Student: The target is a nitroreductase family deazaflavin-dependent oxidoreductase from Actinomycetota: MGTTTAKRPWVPPRWFKRAAWRIHRWIYRVSDGRRGLKRPSAGKSGLLRLRAIGRRSGEERAVILAYFEDGDRYVTLAMNGWDDPAPQWWLNLCAQPDVVVDTVDGPRLVHGRAAEGDERQRLWAALGAHEGWGAGIDRFAALRSRETPVVVLEPRAE

The starting minibinder is: GVLYEDKDGKLLTAREVAFEGYETGMRMMDKIPKLMQSQDEEKIKVWNKYADRFKKAFKKLEKQKTDEDKTKIFVEIKDLMQEYLDDVEALEQ

Folding the sequences together gives this model.
Amino acid sequence: MGTTTAKRPWVPPRWFKRAAWRIHRWIYRVSDGRRGLKRPSAGKSGLLRLRAIGRRSGEERAVILAYFEDGDRYVTLAMNGWDDPAPQWWLNLCAQPDVVVDTVDGPRLVHGRAAEGDERQRLWAALGAHEGWGAGIDRFAALRSRETPVVVLEPRAE
Amino acid sequence: GVLYEDKDGKLLTAREVAFEGYETGMRMMDKIPKLMQSQDEEKIKVWNKYADRFKKAFKKLEKQKTDEDKTKIFVEIKDLMQEYLDDVEALEQ
């Protein structure tokens, strides 16, 4: 029997996937336990803290999110890295959309919702232009089995 | 507070390091599925140029005890990811 050499296709190594996952978790943990807020600037995303309410516990489950401004509204993506499941903070926000965010300018009362139609299209293009998400967001979204929500946090009075 | 220097001499806070590393990581995740699908030999060579360095840097990060030490290593990982992206993008030009 002669030696059979079949070229194995390149795939990302498992250690890379595990490391990316651990780094993602570390970033969220460090951000959640510390004040790590940043004002957005031209072409660069900011960081806000979303004080989501745990849909099962009723307790605050704060998370740090990259965002940009669209008028007086804050915009982000509902993704959990590039894993397919919806992030827990988005599920919590859907269950209790009237929450507080912390920005460098202080706390703001917001109502969270997914952008739809023409608004979604416009905001998706704007996300692609920001250094924080970059030109690859279409391809990252295509790795998921469902549409990635563009989340709008609208200021509210009470 | 403590500042961290990237490969280009830019000074960053810990929060800026975490944010820029996350942003660079998202760009890298754009390239990985494309490489898997295309099997582009030149881009696989670029990955192989960096793979051991990535693996070592990730293991080094896991060993750190303080947030300050972890942030220093994460700057190295961010810079490494950017170098990888630059080399891949050069092949696309």

How does it sit on the target?

Tutor: The calculation cannot place it reliably. All structures and outcomes here are model predictions, untested by experiment. Each round modifies the best design so far, called the reference, and is judged against it.

Student: What does the swap F19D do in the binder's first helix?

Tutor: It is strongly favored by the calculation and becomes the reference. The binder now adopts a defined position, with D19 forming a salt bridge to target R35. Phenylalanine cannot supply that charge pairing, which plausibly anchors the helix.

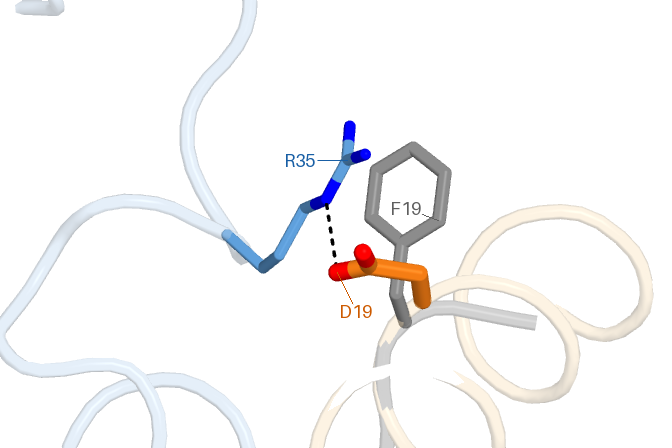
F19D beside target R35, with the old binder overlaid on the new pose, the old side chain gray, the new orange and target residues blue. Each close-up shows one of several predicted models, with close polar atoms joined by dashes; the text counts only contacts that most of the models share.

Student: And F54H, in the second helix?

Tutor: That is disfavored, so F54 stays. Either ring lies against target W15, but binder W47 and F58 lose their contacts with that tryptophan. Polar histidine probably suits this oily cluster less well.

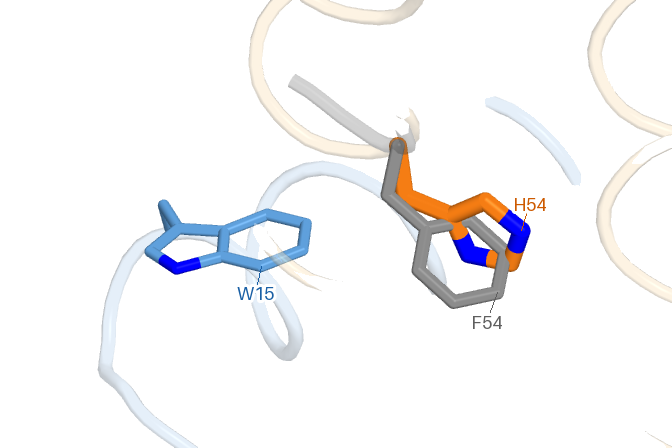
F54H beside target W15.

Student: What about W47M in the second helix with D67Q in the third?

Tutor: The pair is predicted to be damaging and is dropped. Binder W47 touches target W10, P13, W15 and F16, whereas methionine reaches only W10. Glutamine gives up aspartate's salt bridge to target R29 and hydrogen bond to target W26. Either loss could be responsible.

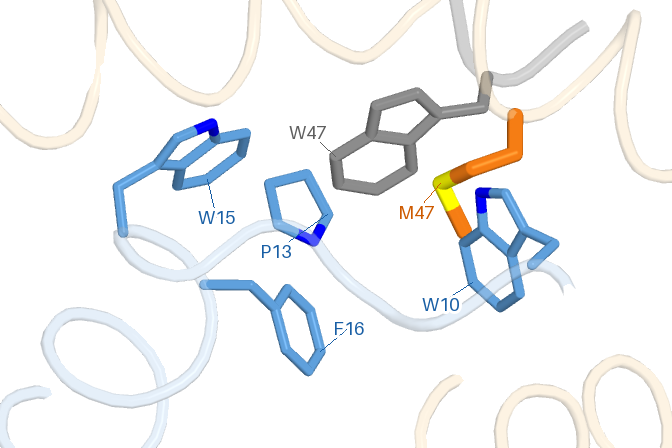
W47M among target W10, P13, W15 and F16.

Student: Suppose the second helix takes W47F and L61F.

Tutor: The calculation favors this, and both are carried forward. Binder F47 retains target W10, P13 and F16, while F61 keeps leucine's contact with target I23 and adds target W26. Broader aromatic packing may explain the gain, though neither swap is assessed alone.

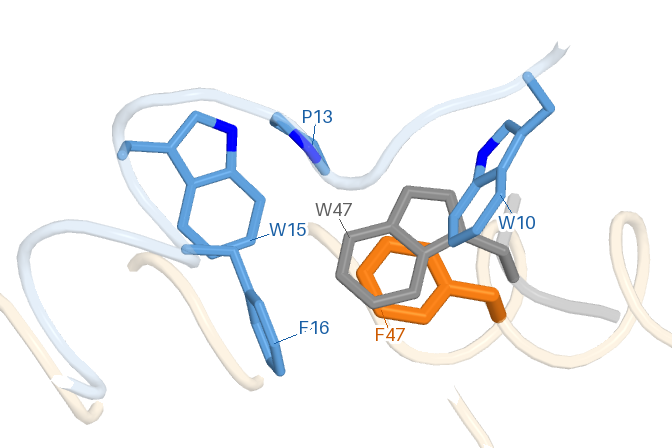
W47F among target W10, P13, W15 and F16.

Student: Does K55R, on the same helix, matter?

Tutor: It is predicted to be tolerated, without benefit, so K55 remains. Both long, positive side chains rest against target W15.

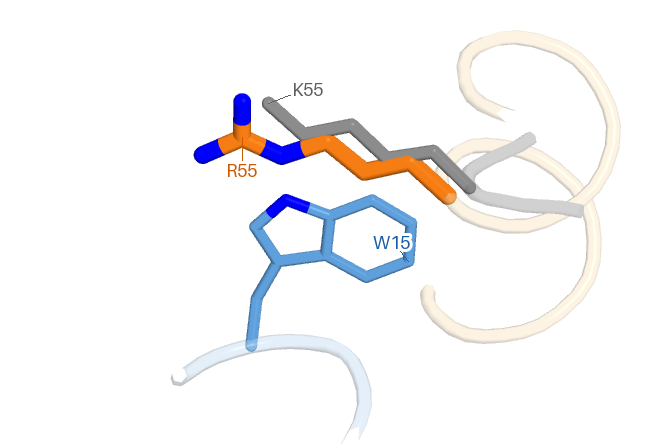
K55R next to target W15.

Student: How does D19Y fare with K70F in the third helix?

Tutor: They are strongly disfavored and discarded. Tyrosine still touches target R35 but cannot make the salt bridges that D19 forms with target R34 and R35 in this reference. Binder F70 keeps target W26 and adds R22, while binder D67 loses its hydrogen bond to W26. The missing charge is a likely cause, but the swaps are not separated.

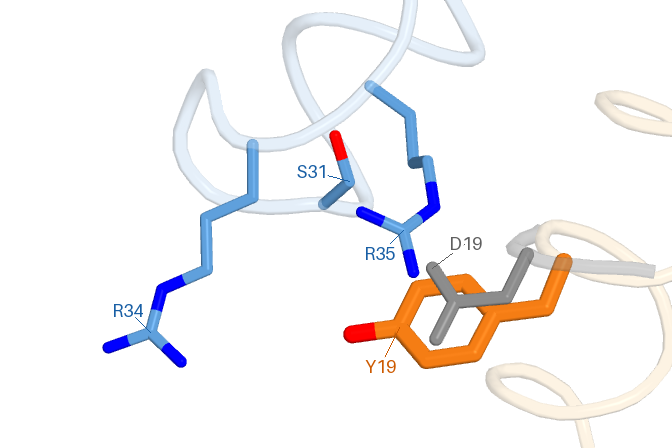
D19Y near target S31, R34 and R35.

Student: What of T24V in the first helix and T66S in a loop?

Tutor: They are predicted to be neutral, and the reference stands. Neither position steadily touches the target, before or after.

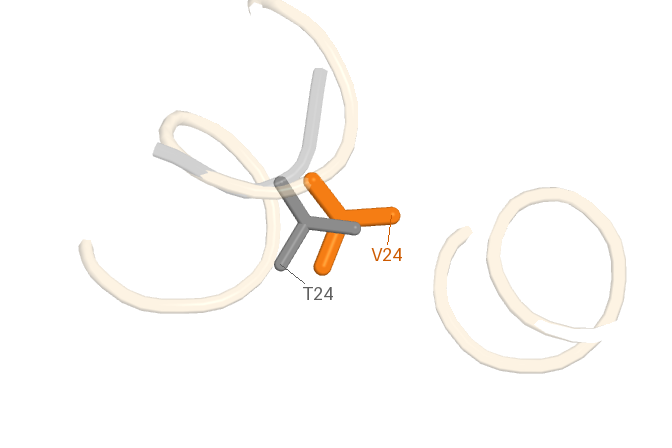
T24V, with no target residue near enough to draw.

Student: And R15W, in the first helix?

Tutor: The calculation disfavors it, so binder R15 stays. Tryptophan lies against target S31 and R34 and removes a positive charge close to R34, which sounds helpful. However, binder D19 loses its salt bridge to R34. That may contribute, though new contacts appear elsewhere and the explanation is uncertain.

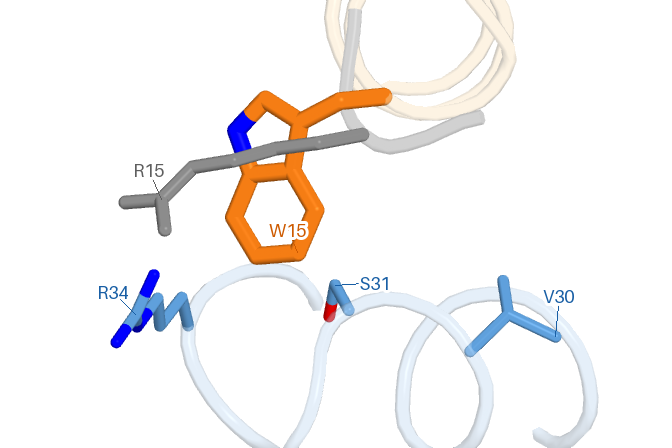
Binder R15W near target V30, S31 and R34.

Student: What happens with Y22I, in the first helix, plus K70V?

Tutor: This round is predicted to be very damaging, and neither swap is kept. Binder Y22 lies against target I27, R35 and G36 and hydrogen-bonds to the backbone of target L37. Isoleucine, shorter and without a hydroxyl, keeps only I27 and R35. Valine still touches target W26, as lysine does, so suspicion falls mainly on losing tyrosine, without proof.

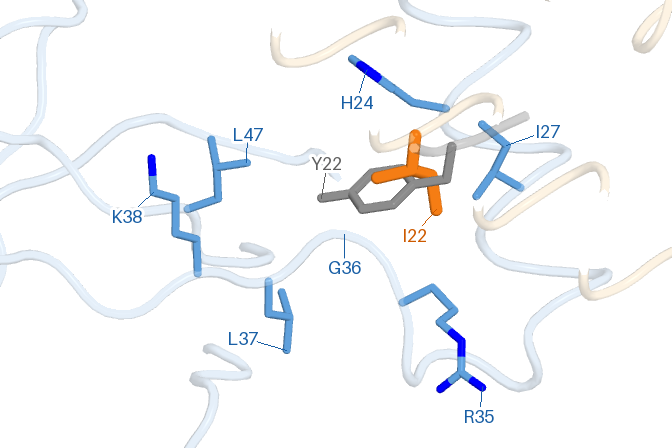
Y22I with target residues including I27, R35, G36 and L37.

Student: How about F47Q together with D67L?

Tutor: They are heavily disfavored, leaving the reference unchanged. Glutamine lets go of target W10, P13 and F16, and other binder contacts with that loop disappear. Leucine touches target W26 but can neither hydrogen-bond to it nor pair with target R29. Both seem mismatched: a polar group at an oily patch, and an oily group where charge is useful.

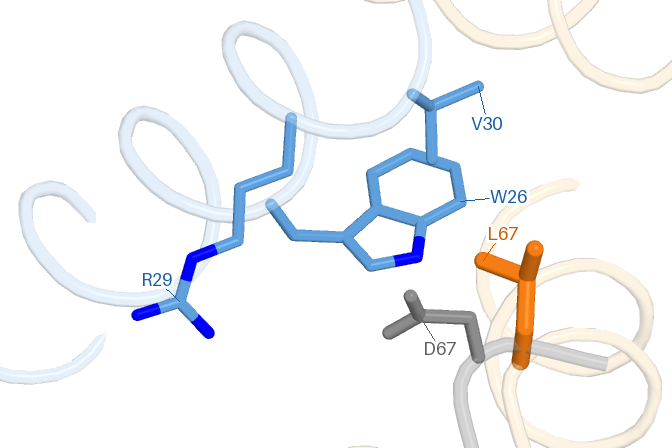
D67L beside target W26, R29 and V30.

Student: What do M28W and I44Y do, in the first and second helices?

Tutor: They are predicted to be tolerated, with no gain, and are not adopted. Binder position 28 still meets target F16, and 44 still meets target W10. The larger rings find no new partners.

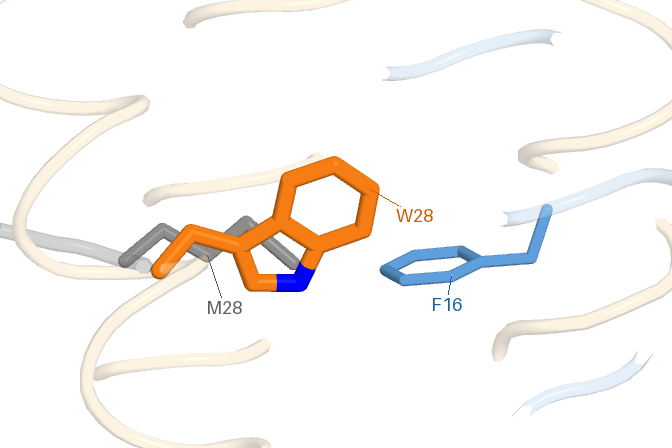
M28W against target F16.

Student: And K55M?

Tutor: The calculation is indifferent, so lysine stays. Methionine contacts target W15 just as lysine and arginine do, suggesting that the contact depends on the chain's nonpolar stretch rather than its charge.

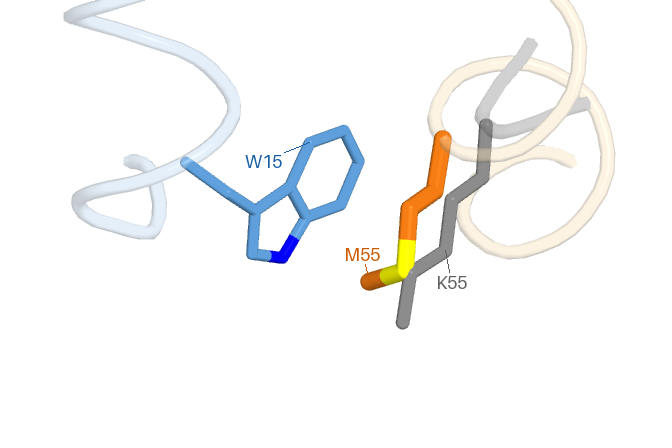
K55M next to target W15.

Student: What does G25Y do in the first helix?

Tutor: It is predicted to be advantageous and joins the reference. Glycine makes no lasting contact, whereas tyrosine lies against target I23, H24 and I27, hydrogen-bonding to H24 and the backbone of target A20. It appears to fill vacant space along the target helix while satisfying its own hydroxyl.

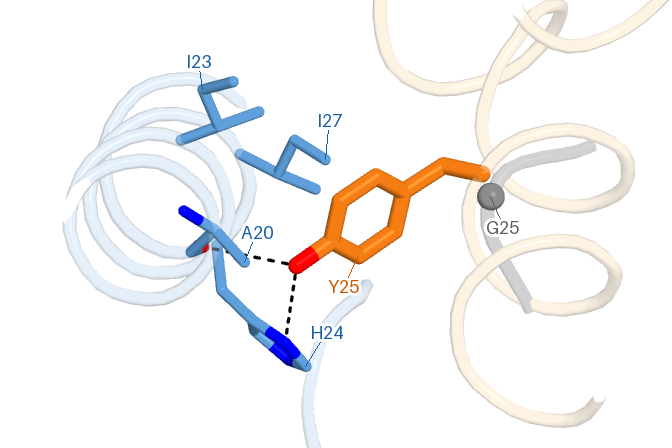
G25Y among target A20, I23, H24 and I27.

Student: And I32F, farther along that helix?

Tutor: It is predicted to make little difference, so I32 remains. Both side chains touch target W10, P12 and F16, so isoleucine apparently covers this patch adequately.

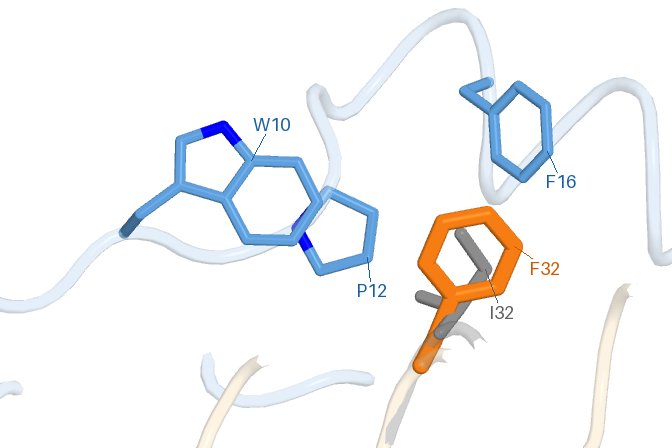
I32F among target W10, P12 and F16.

Student: What about P33S with L35S, also in the first helix?

Tutor: The calculation favors them, and both are kept. Serine 33 only grazes target G132, as proline does, and serine 35 loses leucine's contact with target W10, so the local contacts do not explain it. Elsewhere, binder K34 gains a salt bridge to target E131, and binder Y25 and M26 gain packing against target A20 and L47, respectively. Removing proline may relax the helix, but that is an inference from a paired change.

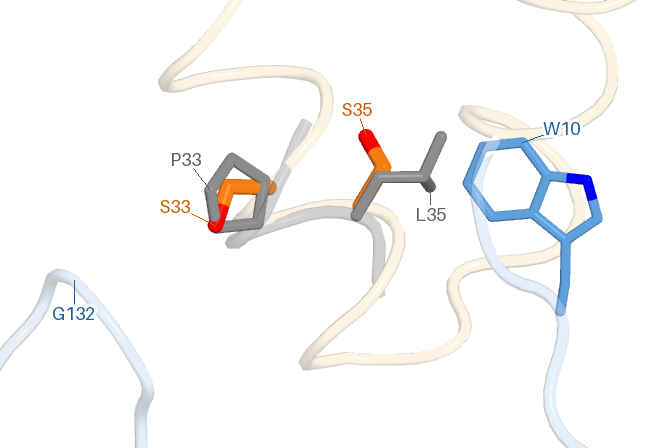
P33S and L35S with target W10 and G132.

Student: How does D19E compare?

Tutor: It is predicted to be tolerated but no better, so D19 stays. Glutamate still touches target R35, while its salt bridge goes to target R34. Either acid seems to serve beside these arginines.

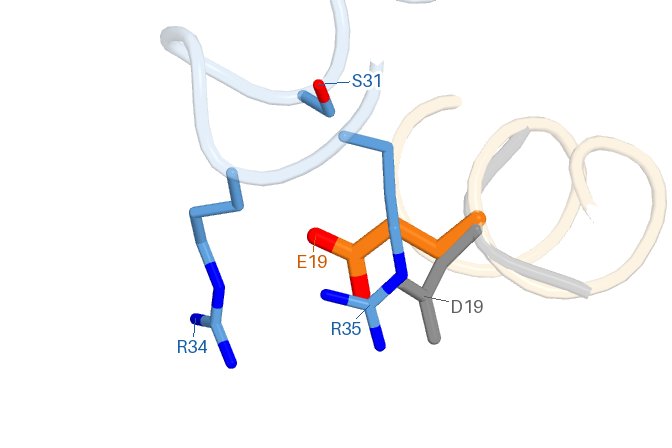
D19E near target S31, R34 and R35.

Student: And Y25H?

Tutor: The calculation rates it about level, and Y25 is retained. Histidine gives up target I23 and I27 but still touches A20 and H24, with its hydrogen bond going to H24 instead of the A20 backbone. A smaller hydrogen-bonding ring apparently suffices.

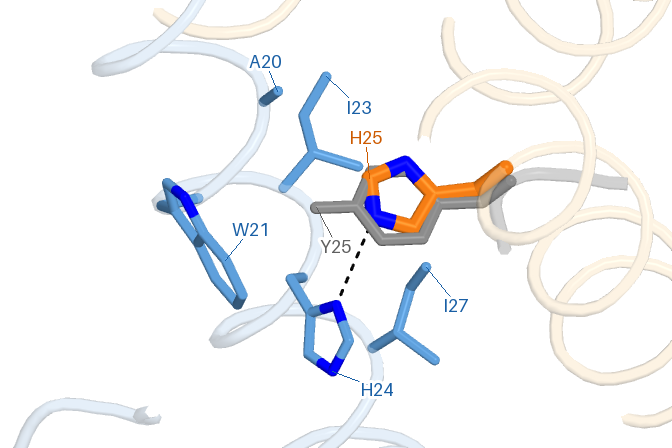
Y25H among target A20, W21, I23, H24 and I27.

Student: What does A14V do in the first helix?

Tutor: It is predicted to be neutral and is left out. Valine rests against target V30, which alanine only brushes, but binder K34 loses its salt bridge to target E131. The two effects may cancel.

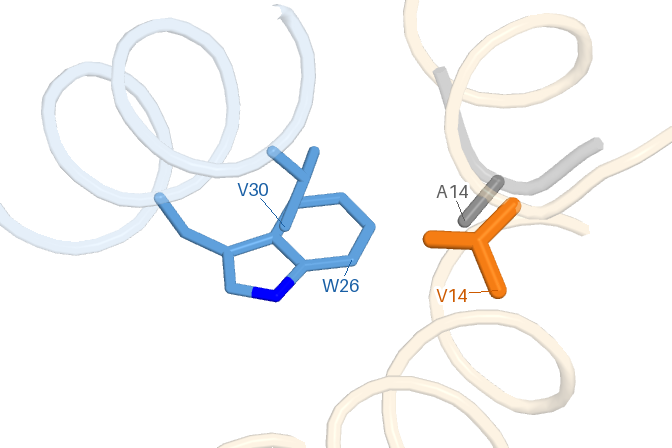
A14V near target W26 and V30.

Student: Which variant ranks highest overall?

Tutor: The one carrying F19D, G25Y, P33S, L35S, W47F and L61F, which is strongly favored over the start and has a confidently predicted interface: GVLYEDKDGKLLTAREVADEGYETYMRMMDKISKSMQSQDEEKIKVFNKYADRFKKAFKKFEKQKTDEDKTKIFVEIKDLMQEYLDDVEALEQ

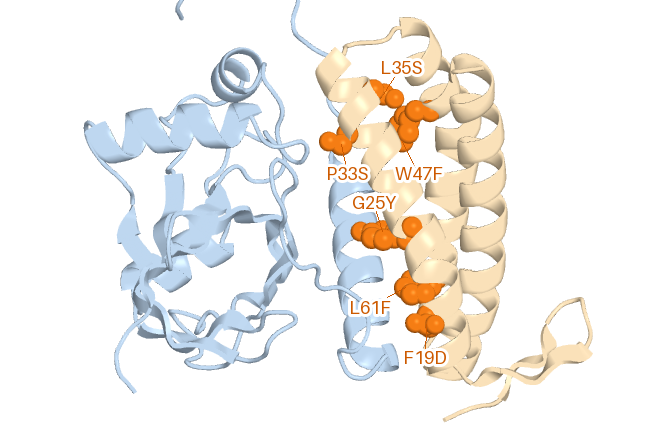
The whole final complex, with the target pale blue, the binder pale orange and side chains that differ from the start as orange spheres.

Student: So what does this target want from a binder?

Tutor: The predictions favor a broad nonpolar face bordered by matched charges. Binder F47, F54 and F58 cover the patch formed by target W10, P13, W15 and F16, while binder M36 reaches target W10, W82 and F140. Binder F61 and F74 lie against target I23 and W26. At binder positions 22 and 25, rings that also hydrogen-bond are preferred: tyrosine at 22, and tyrosine or histidine at 25.

Around that face, the calculation favors an acid at binder position 19, beside target R34 and R35. Binder E62, D67 and K34 pair with target R22, R29 and E131, respectively.

The predictions argue against histidine at binder position 54 and tryptophan at 15. From paired swaps, and so less certainly, they also discourage losing the acids at 19 and 67 or the rings at 22 and 47. Extra bulk at 28, 32 or 44 brings no predicted advantage, whereas a ring in place of glycine at 25, where it reaches new partners, does.